# Designing a minibinder for the ribosomal silencing factor RsfS

The target is RsfS from Actinomycetes: MSATDRSLELTRAAAQAAADKLATSITAIDVSDQLAITDTFVIASAESERQVNAIVDAVEEALLPLGAKPQRREGRASGRWVLIDFGDIVLQAFHEEDREFYDLERLWQDCPVIEIELDEPADA

The starting binder is: MSFEEEVREKLWKEYESQKSGKDEDEVYYWIDKALILIEMAEVSGNEKLVERFVEIFIENFEKRLKQ

Backbone model:
Amino acid sequence: MSATDRSLELTRAAAQAAADKLATSITAIDVSDQLAITDTFVIASAESERQVNAIVDAVEEALLPLGAKPQRREGRASGRWVLIDFGDIVLQAFHEEDREFYDLERLWQDCPVIEIELDEPADA
Amino acid sequence: MSFEEEVREKLWKEYESQKSGKDEDEVYYWIDKALILIEMAEVSGNEKLVERFVEIFIENFEKRLKQ
Repeated sequence: MSATDRSLELTRAAAQAAADKLATSITAIDVSDQLAITDTFVIASAESERQVNAIVDAVEEALLPLGAKPQRREGRASGRWVLIDFGDIVLQAFHEEDREFYDLERLWQDCPVIEIELDEPADA
Repeated sequence: MSFEEEVREKLWKEYESQKSGKDEDEVYYWIDKALILIEMAEVSGNEKLVERFVEIFIENFEKRLKQ
């Protein structure tokens, strides 16, 4: 099973929003073979807690007009690991130090990486 | 006991056994996040994935706590 066209649209929009906020790393993973409800994870990292929260805000703002509303939010107060469950996709935004601690790429190592073509980031 | 409760207890016991000095509120936060991901696998009926996630989270706690 692979991610739907709708989920890929949401994934691209989330990744673009993270890039616009200068995420230091953005990875999209097709988890649809492993999970029943969620098709993709979008994983972004940043160098500061403020930047992590800015990425989260930007992603939520970008997905709302596409009809994706948050079903669950975790970690907003800390800015170190923020998870927003939109249903079809899940955003995870990390301070870089916490990303290394959890080794999330290893958790999803058997899932295909989704290549996303992004418009030029603001810092390009 | 629900599966989530069993997993939370296992992760918490690992934290306590390491005696890391990490703040308890920080550890509750980390465990809550791990359980969200584990719950997604559990709801999907993917028991192999659930076991893998639990193992990886325990390993990462052990690795971090040794530093």

All structures and outcomes here are computed predictions, not laboratory measurements.

## 1. L37Y/V43L

If L37Y/V43L is the only difference from the starting binder, does predicted binding stay the same? Yes, roughly, so the starting binder remains the template, the best design so far.

In the binder's second helix, L37 rests against target W81. Tyrosine keeps that contact, hydrogen-bonds to target W81 and Q92, and reaches target Y102 and L104, yet the mutant gains no clear advantage. Binder position 43 makes no lasting contact either way.

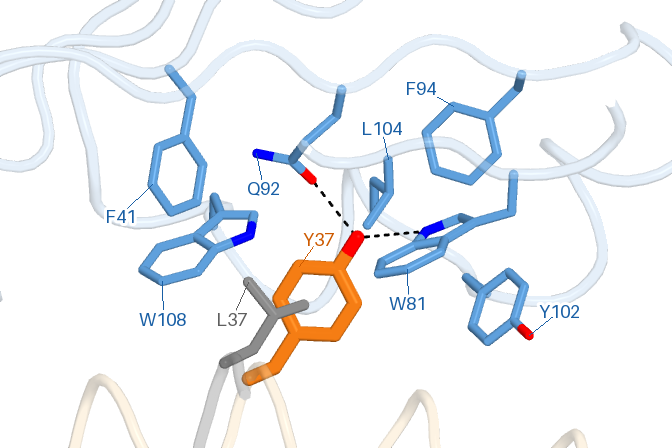
L37Y near target W81, Q92, Y102 and L104, with the old side chain gray, the new one orange and target residues blue. These views use one predicted model apiece and draw its polar contacts as dashes; the description keeps to bonds found in a majority of the models.

## 2. L49F/R52M

Is L49F/R52M predicted to bind more strongly than the template, or more weakly? More weakly.

In the template's third helix, L49 grazes target Q34, L35 and W108, while R52 forms a salt bridge with target D110. The mutant cannot be placed reliably on the target. Either the lost charge pair or the bulkier ring could be responsible.

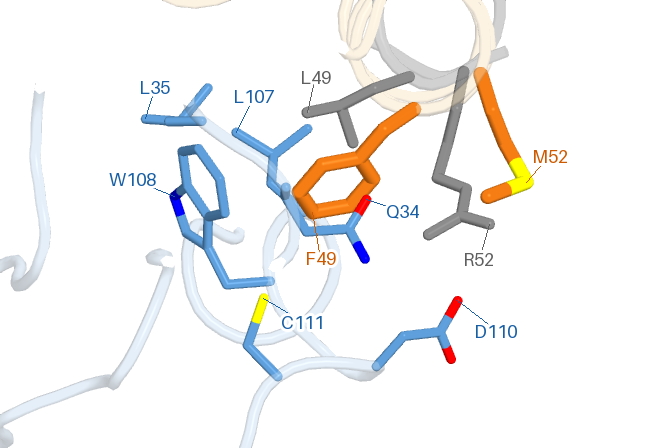
L49F/R52M overlaid on the template's pose, near target Q34, L35, W108 and D110.

## 3. F57S

What would you expect from F57S? Expect weaker binding, likely.

Binder F57, in the third helix, lies against target Y102 and L107. With serine, no convincing binding arrangement emerges, probably because a small polar side chain cannot cover this hydrophobic patch.

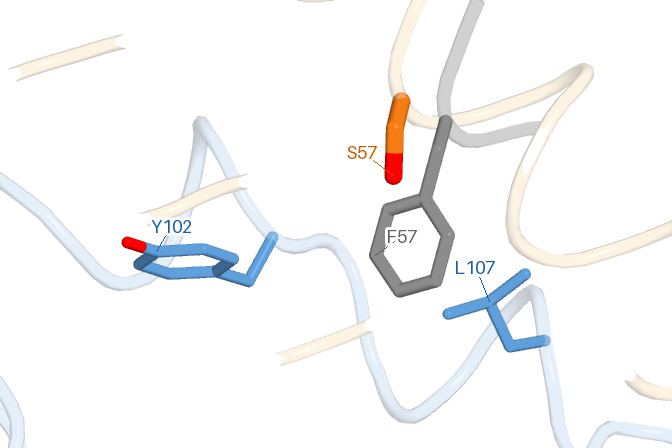
F57S beside target Y102 and L107.

## 4. N60H

Is the binder worse after N60H? No, it is predicted to bind about the same, and the template stands.

Binder N60, also in the third helix, only brushes target F101, Y102, D103 and R106. Histidine settles against target D103 without evident benefit. Elsewhere in this mutant, binder D32 sits near target E74, a like charge.

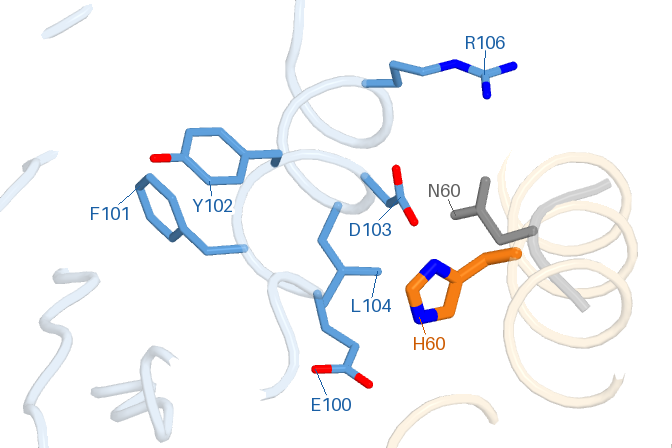
N60H near target F101, Y102, D103 and R106.

## 5. I36Q/L37Y

With I36Q/L37Y as the only difference, does binding remain the same? No, it is predicted to decrease.

Binder I36 and L37 lean on target E74 and W81 respectively, whereas the mutant finds no dependable fit. Since mutant 1 tolerates L37Y, suspicion falls on the polar glutamine at 36, although that swap is not tested alone.

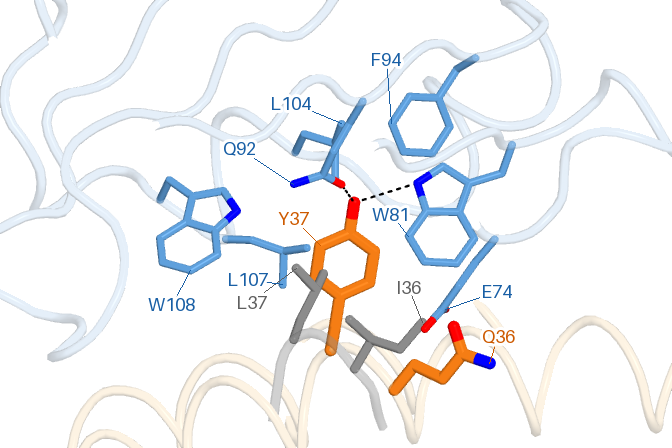
I36Q/L37Y near target E74, W81 and Q92.

## 6. D32N

Which better describes D32N, a stronger binder or a weaker one? A stronger one, by prediction, and it becomes the template.

Binder D32, in the second helix, has no stable partner. Asparagine touches target E74 and hydrogen-bonds to it. Trading a negative charge for a similarly sized amide plausibly turns repulsion into attraction, outweighing losses such as the contact between binder F53 and target W108.

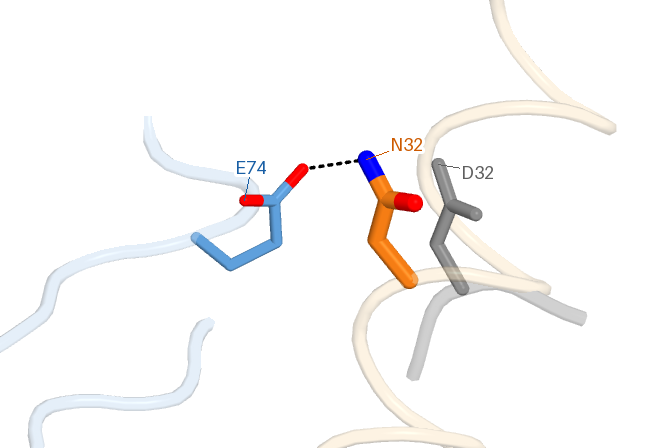
D32N beside target E74.

## 7. L37K/R52E/R64L

What would you expect if L37K/R52E/R64L is applied? Expect much weaker binding.

In the template, L37 nestles among target F41, W81 and L83, R52 pairs with target D110, and R64 hydrogen-bonds to target Y102. The mutant has no trustworthy placement. Each swap could hurt: lysine brings charge into a hydrophobic patch, glutamate would face another acid, and leucine's side chain cannot hydrogen-bond.

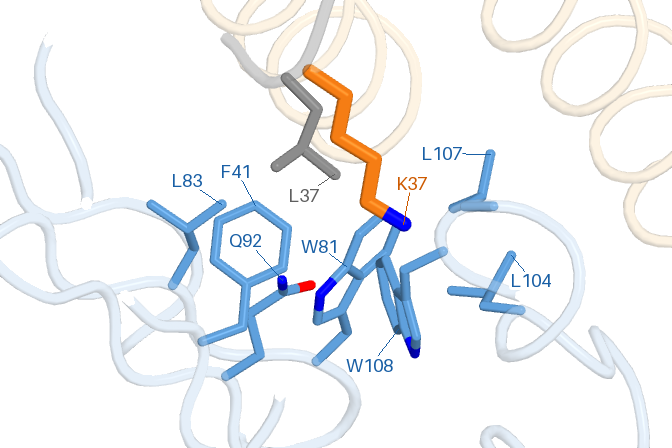
L37K overlaid on the template's pose, near target F41, W81 and L83.

## 8. K33S/F53W

Does K33S/F53W bind worse than the template? No, it is predicted to bind better, and both swaps are kept.

Binder K33 stretches across target E74, W81 and L83, and the shorter serine stays against W81. In the third helix, binder F53 touches target L107, while tryptophan also reaches target F41 and hydrogen-bonds to the L107 backbone. The larger ring and its NH may explain the gain, but serine could contribute too.

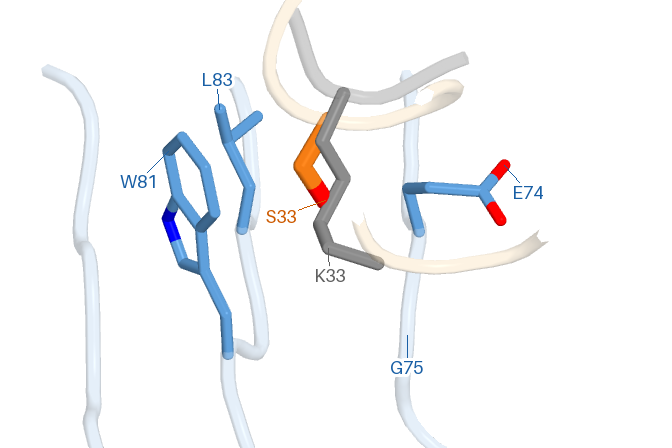
K33S near target E74, G75, W81 and L83.

## 9. W53Y

If W53Y is the only change, does predicted binding hold steady? Yes, approximately, and the template keeps W53.

Tyrosine still touches target L107 but gives up the backbone hydrogen bond and the contact with target F41. Those extras may be dispensable, or offset by new contacts such as binder F57 against target L104.

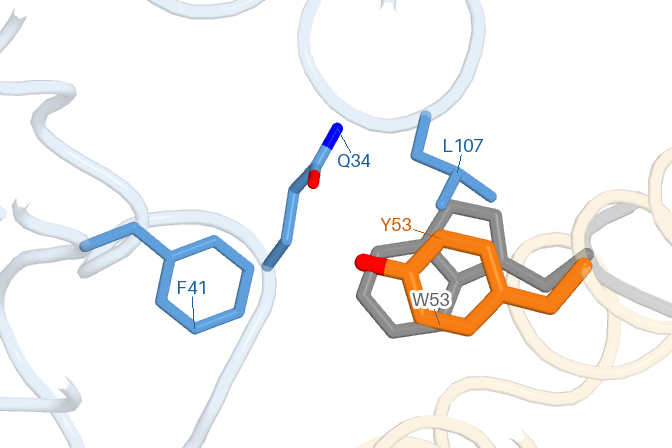
W53Y near target Q34, F41 and L107.

## 10. K22M/D25I

Is K22M/D25I a stronger binder or a weaker one? It is modelled as stronger and becomes the template.

Binder position 22 lies in a loop and 25 in the second helix, and neither holds a contact with the target before or after. Binder Y29 newly touches target G75, but the contacts do not really explain the gain.

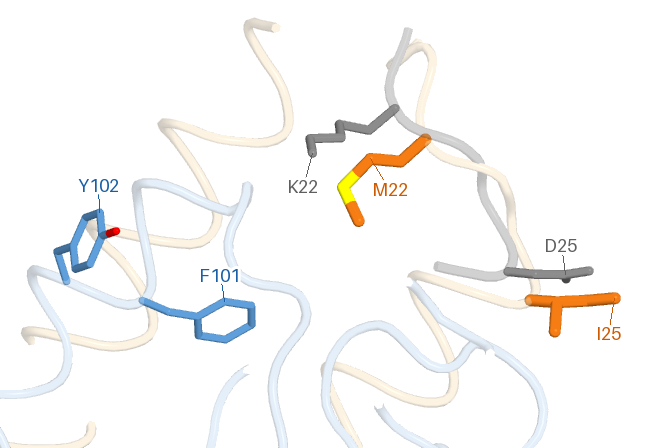
K22M/D25I with target F101 and Y102.

## 11. Y29D/M40I/R64M

What should you expect from Y29D/M40I/R64M? Stronger binding, probably, and all three swaps carry forward.

Binder Y29 rests on target loop residues G75 and A77. Aspartate keeps G75 and hydrogen-bonds to the side chain and backbone of target S78. Binder M40 touches target L35, D85 and V90, of which isoleucine retains L35. R64M gives up salt bridges to target D98 and E100, leaving methionine against target F101 and Y102. The loop bonds are an appealing explanation, but no swap is isolated.

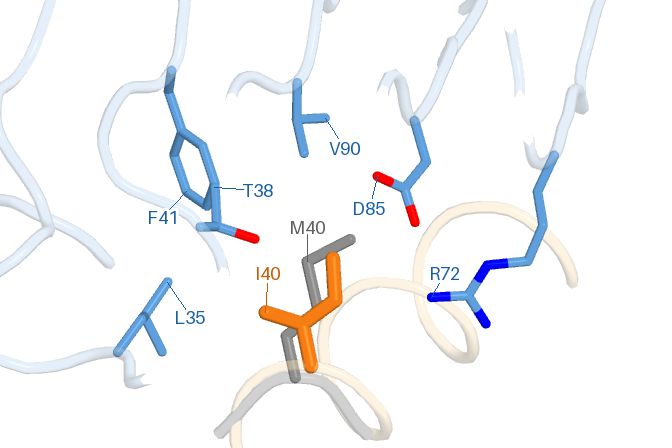
M40I near target L35, F41, D85 and V90.

## 12. I36A/V43K

Is the binder worse after I36A/V43K? No, its predicted binding improves, making it the template.

Alanine at binder position 36 keeps isoleucine's contacts with target R72 and L83 but leaves E74. Binder position 43 touches target I37 as either valine or lysine. Elsewhere, binder E4 gains a salt bridge to target R72 and binder D29 bonds to the target's A77 backbone, though binder N32 loses its hydrogen bond to target E74. The pair may let the binder settle differently.

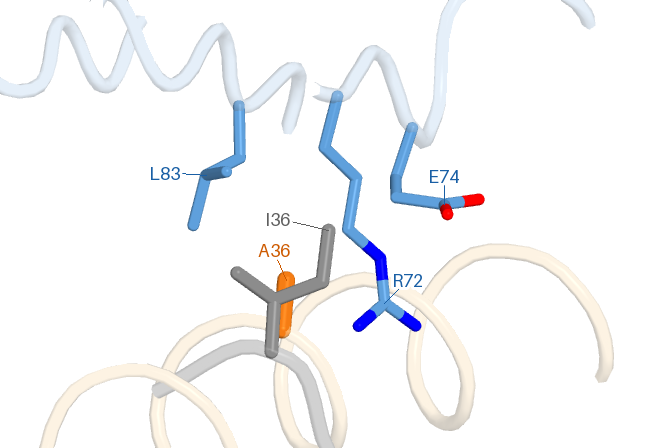
I36A near target R72, E74 and L83.

## 13. M22K/W30F/E39D

Does binding remain the same with M22K/W30F/E39D? Yes, the prediction is about level, so the template stays.

Binder position 22 still has no regular partner. At binder position 30, phenylalanine keeps tryptophan's contact with target W81 and adds Y102, while the shorter acid at 39 preserves the salt bridge to target R72. Both interface swaps conserve their chemistry, which may explain the tolerance.

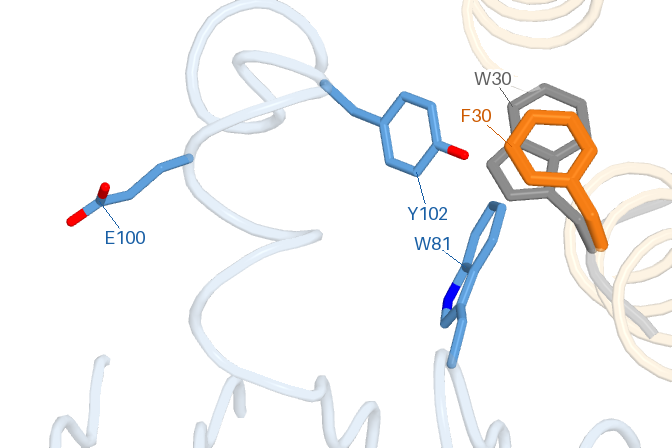
W30F near target W81, E100 and Y102.

## 14. K13R

Does K13R make a stronger binder or a weaker one? Neither; predicted binding is equivalent, and the swap is dropped.

This first-helix position engages the target with neither side chain, and its positive charge is unchanged.

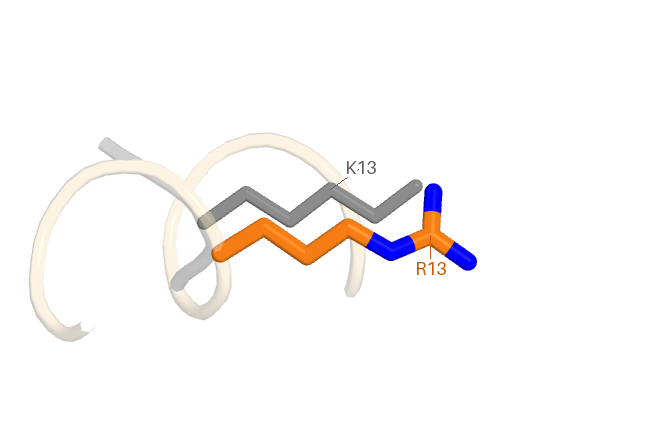
K13R, with no target residue close enough to draw.

## 15. E9K/W30F

What would you expect of E9K/W30F? Expect roughly unchanged binding, which leaves the template in place.

Binder position 9, in the first helix, has no persistent target contact with either charge. Binder F30 again keeps target W81 and adds Y102, suggesting that either aromatic ring serves here.

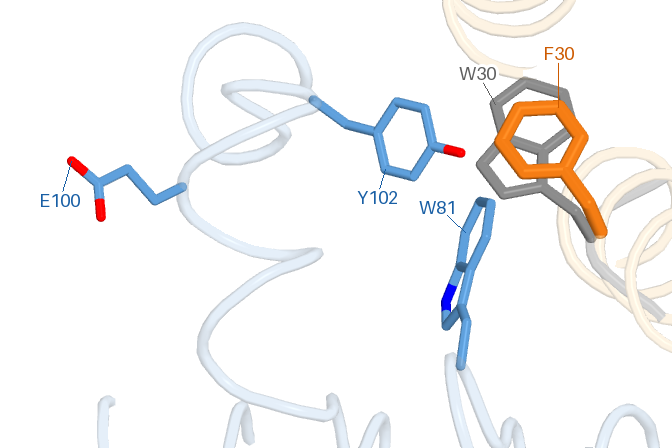
W30F beside target W81, E100 and Y102.

## 16. N60Y/M64H

Is N60Y/M64H a worse binder than the template? Yes, it is predicted to bind far worse.

Binder N60 hydrogen-bonds to the backbone of target D103, whereas tyrosine only skims target Y102 and D103. Binder M64 has no firm contact in this template, and histidine meets target F101. Binder I25 and I40 also lose target A77 and V90 respectively. Since histidine at 60 is tolerated in mutant 4, tyrosine's bulk may be the trouble, but M64H cannot be cleared.

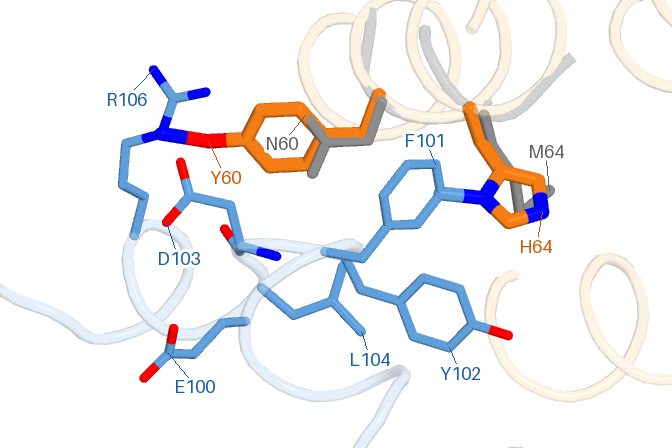
N60Y/M64H near target F101, Y102 and D103.

## The resulting design

The best design is mutant 12, which carries K22M/D25I/Y29D/D32N/K33S/I36A/M40I/V43K/F53W/R64M and is predicted to bind far better than the starting binder.

Its sequence is: MSFEEEVREKLWKEYESQKSGMDEIEVYDWINSALALIEIAEKSGNEKLVERWVEIFIENFEKMLKQ

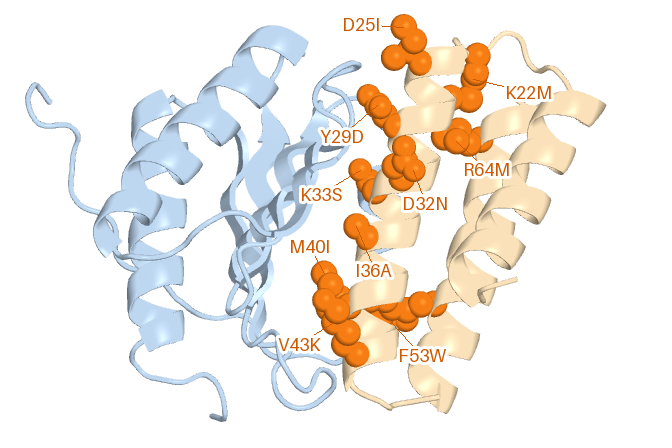
The final complex, with the target pale blue, the binder pale orange and side chains that differ from the start as orange spheres.

## What RsfS wants from a binder

The predictions favor a hydrophobic center built from the binder's second and third helices. Binder L37 covers target F41, W81 and L83, binder I40 meets target L35, and an aromatic ring at 30 lies against target W81. Aromatics at binder positions 53 and 57 cover target L107, with tryptophan or tyrosine serving equally at 53.

Around that center, they favor matched polar groups: a neutral amide at 32 beside target E74, an acid at 39 for target R72, and a modestly sized polar residue at 60 near target D103. Aspartate at 29, bonding to target S78, and small side chains at 33 and 36 belong to improved mutants, though always alongside other swaps.

The predictions disfavor serine at 57 and aspartate at 32. With less certainty, because the swaps come in groups, they also argue against a charge at 37, glutamine at 36, bulky rings at 49 or 60, histidine at 64, and breaking the salt bridge between binder R52 and target D110.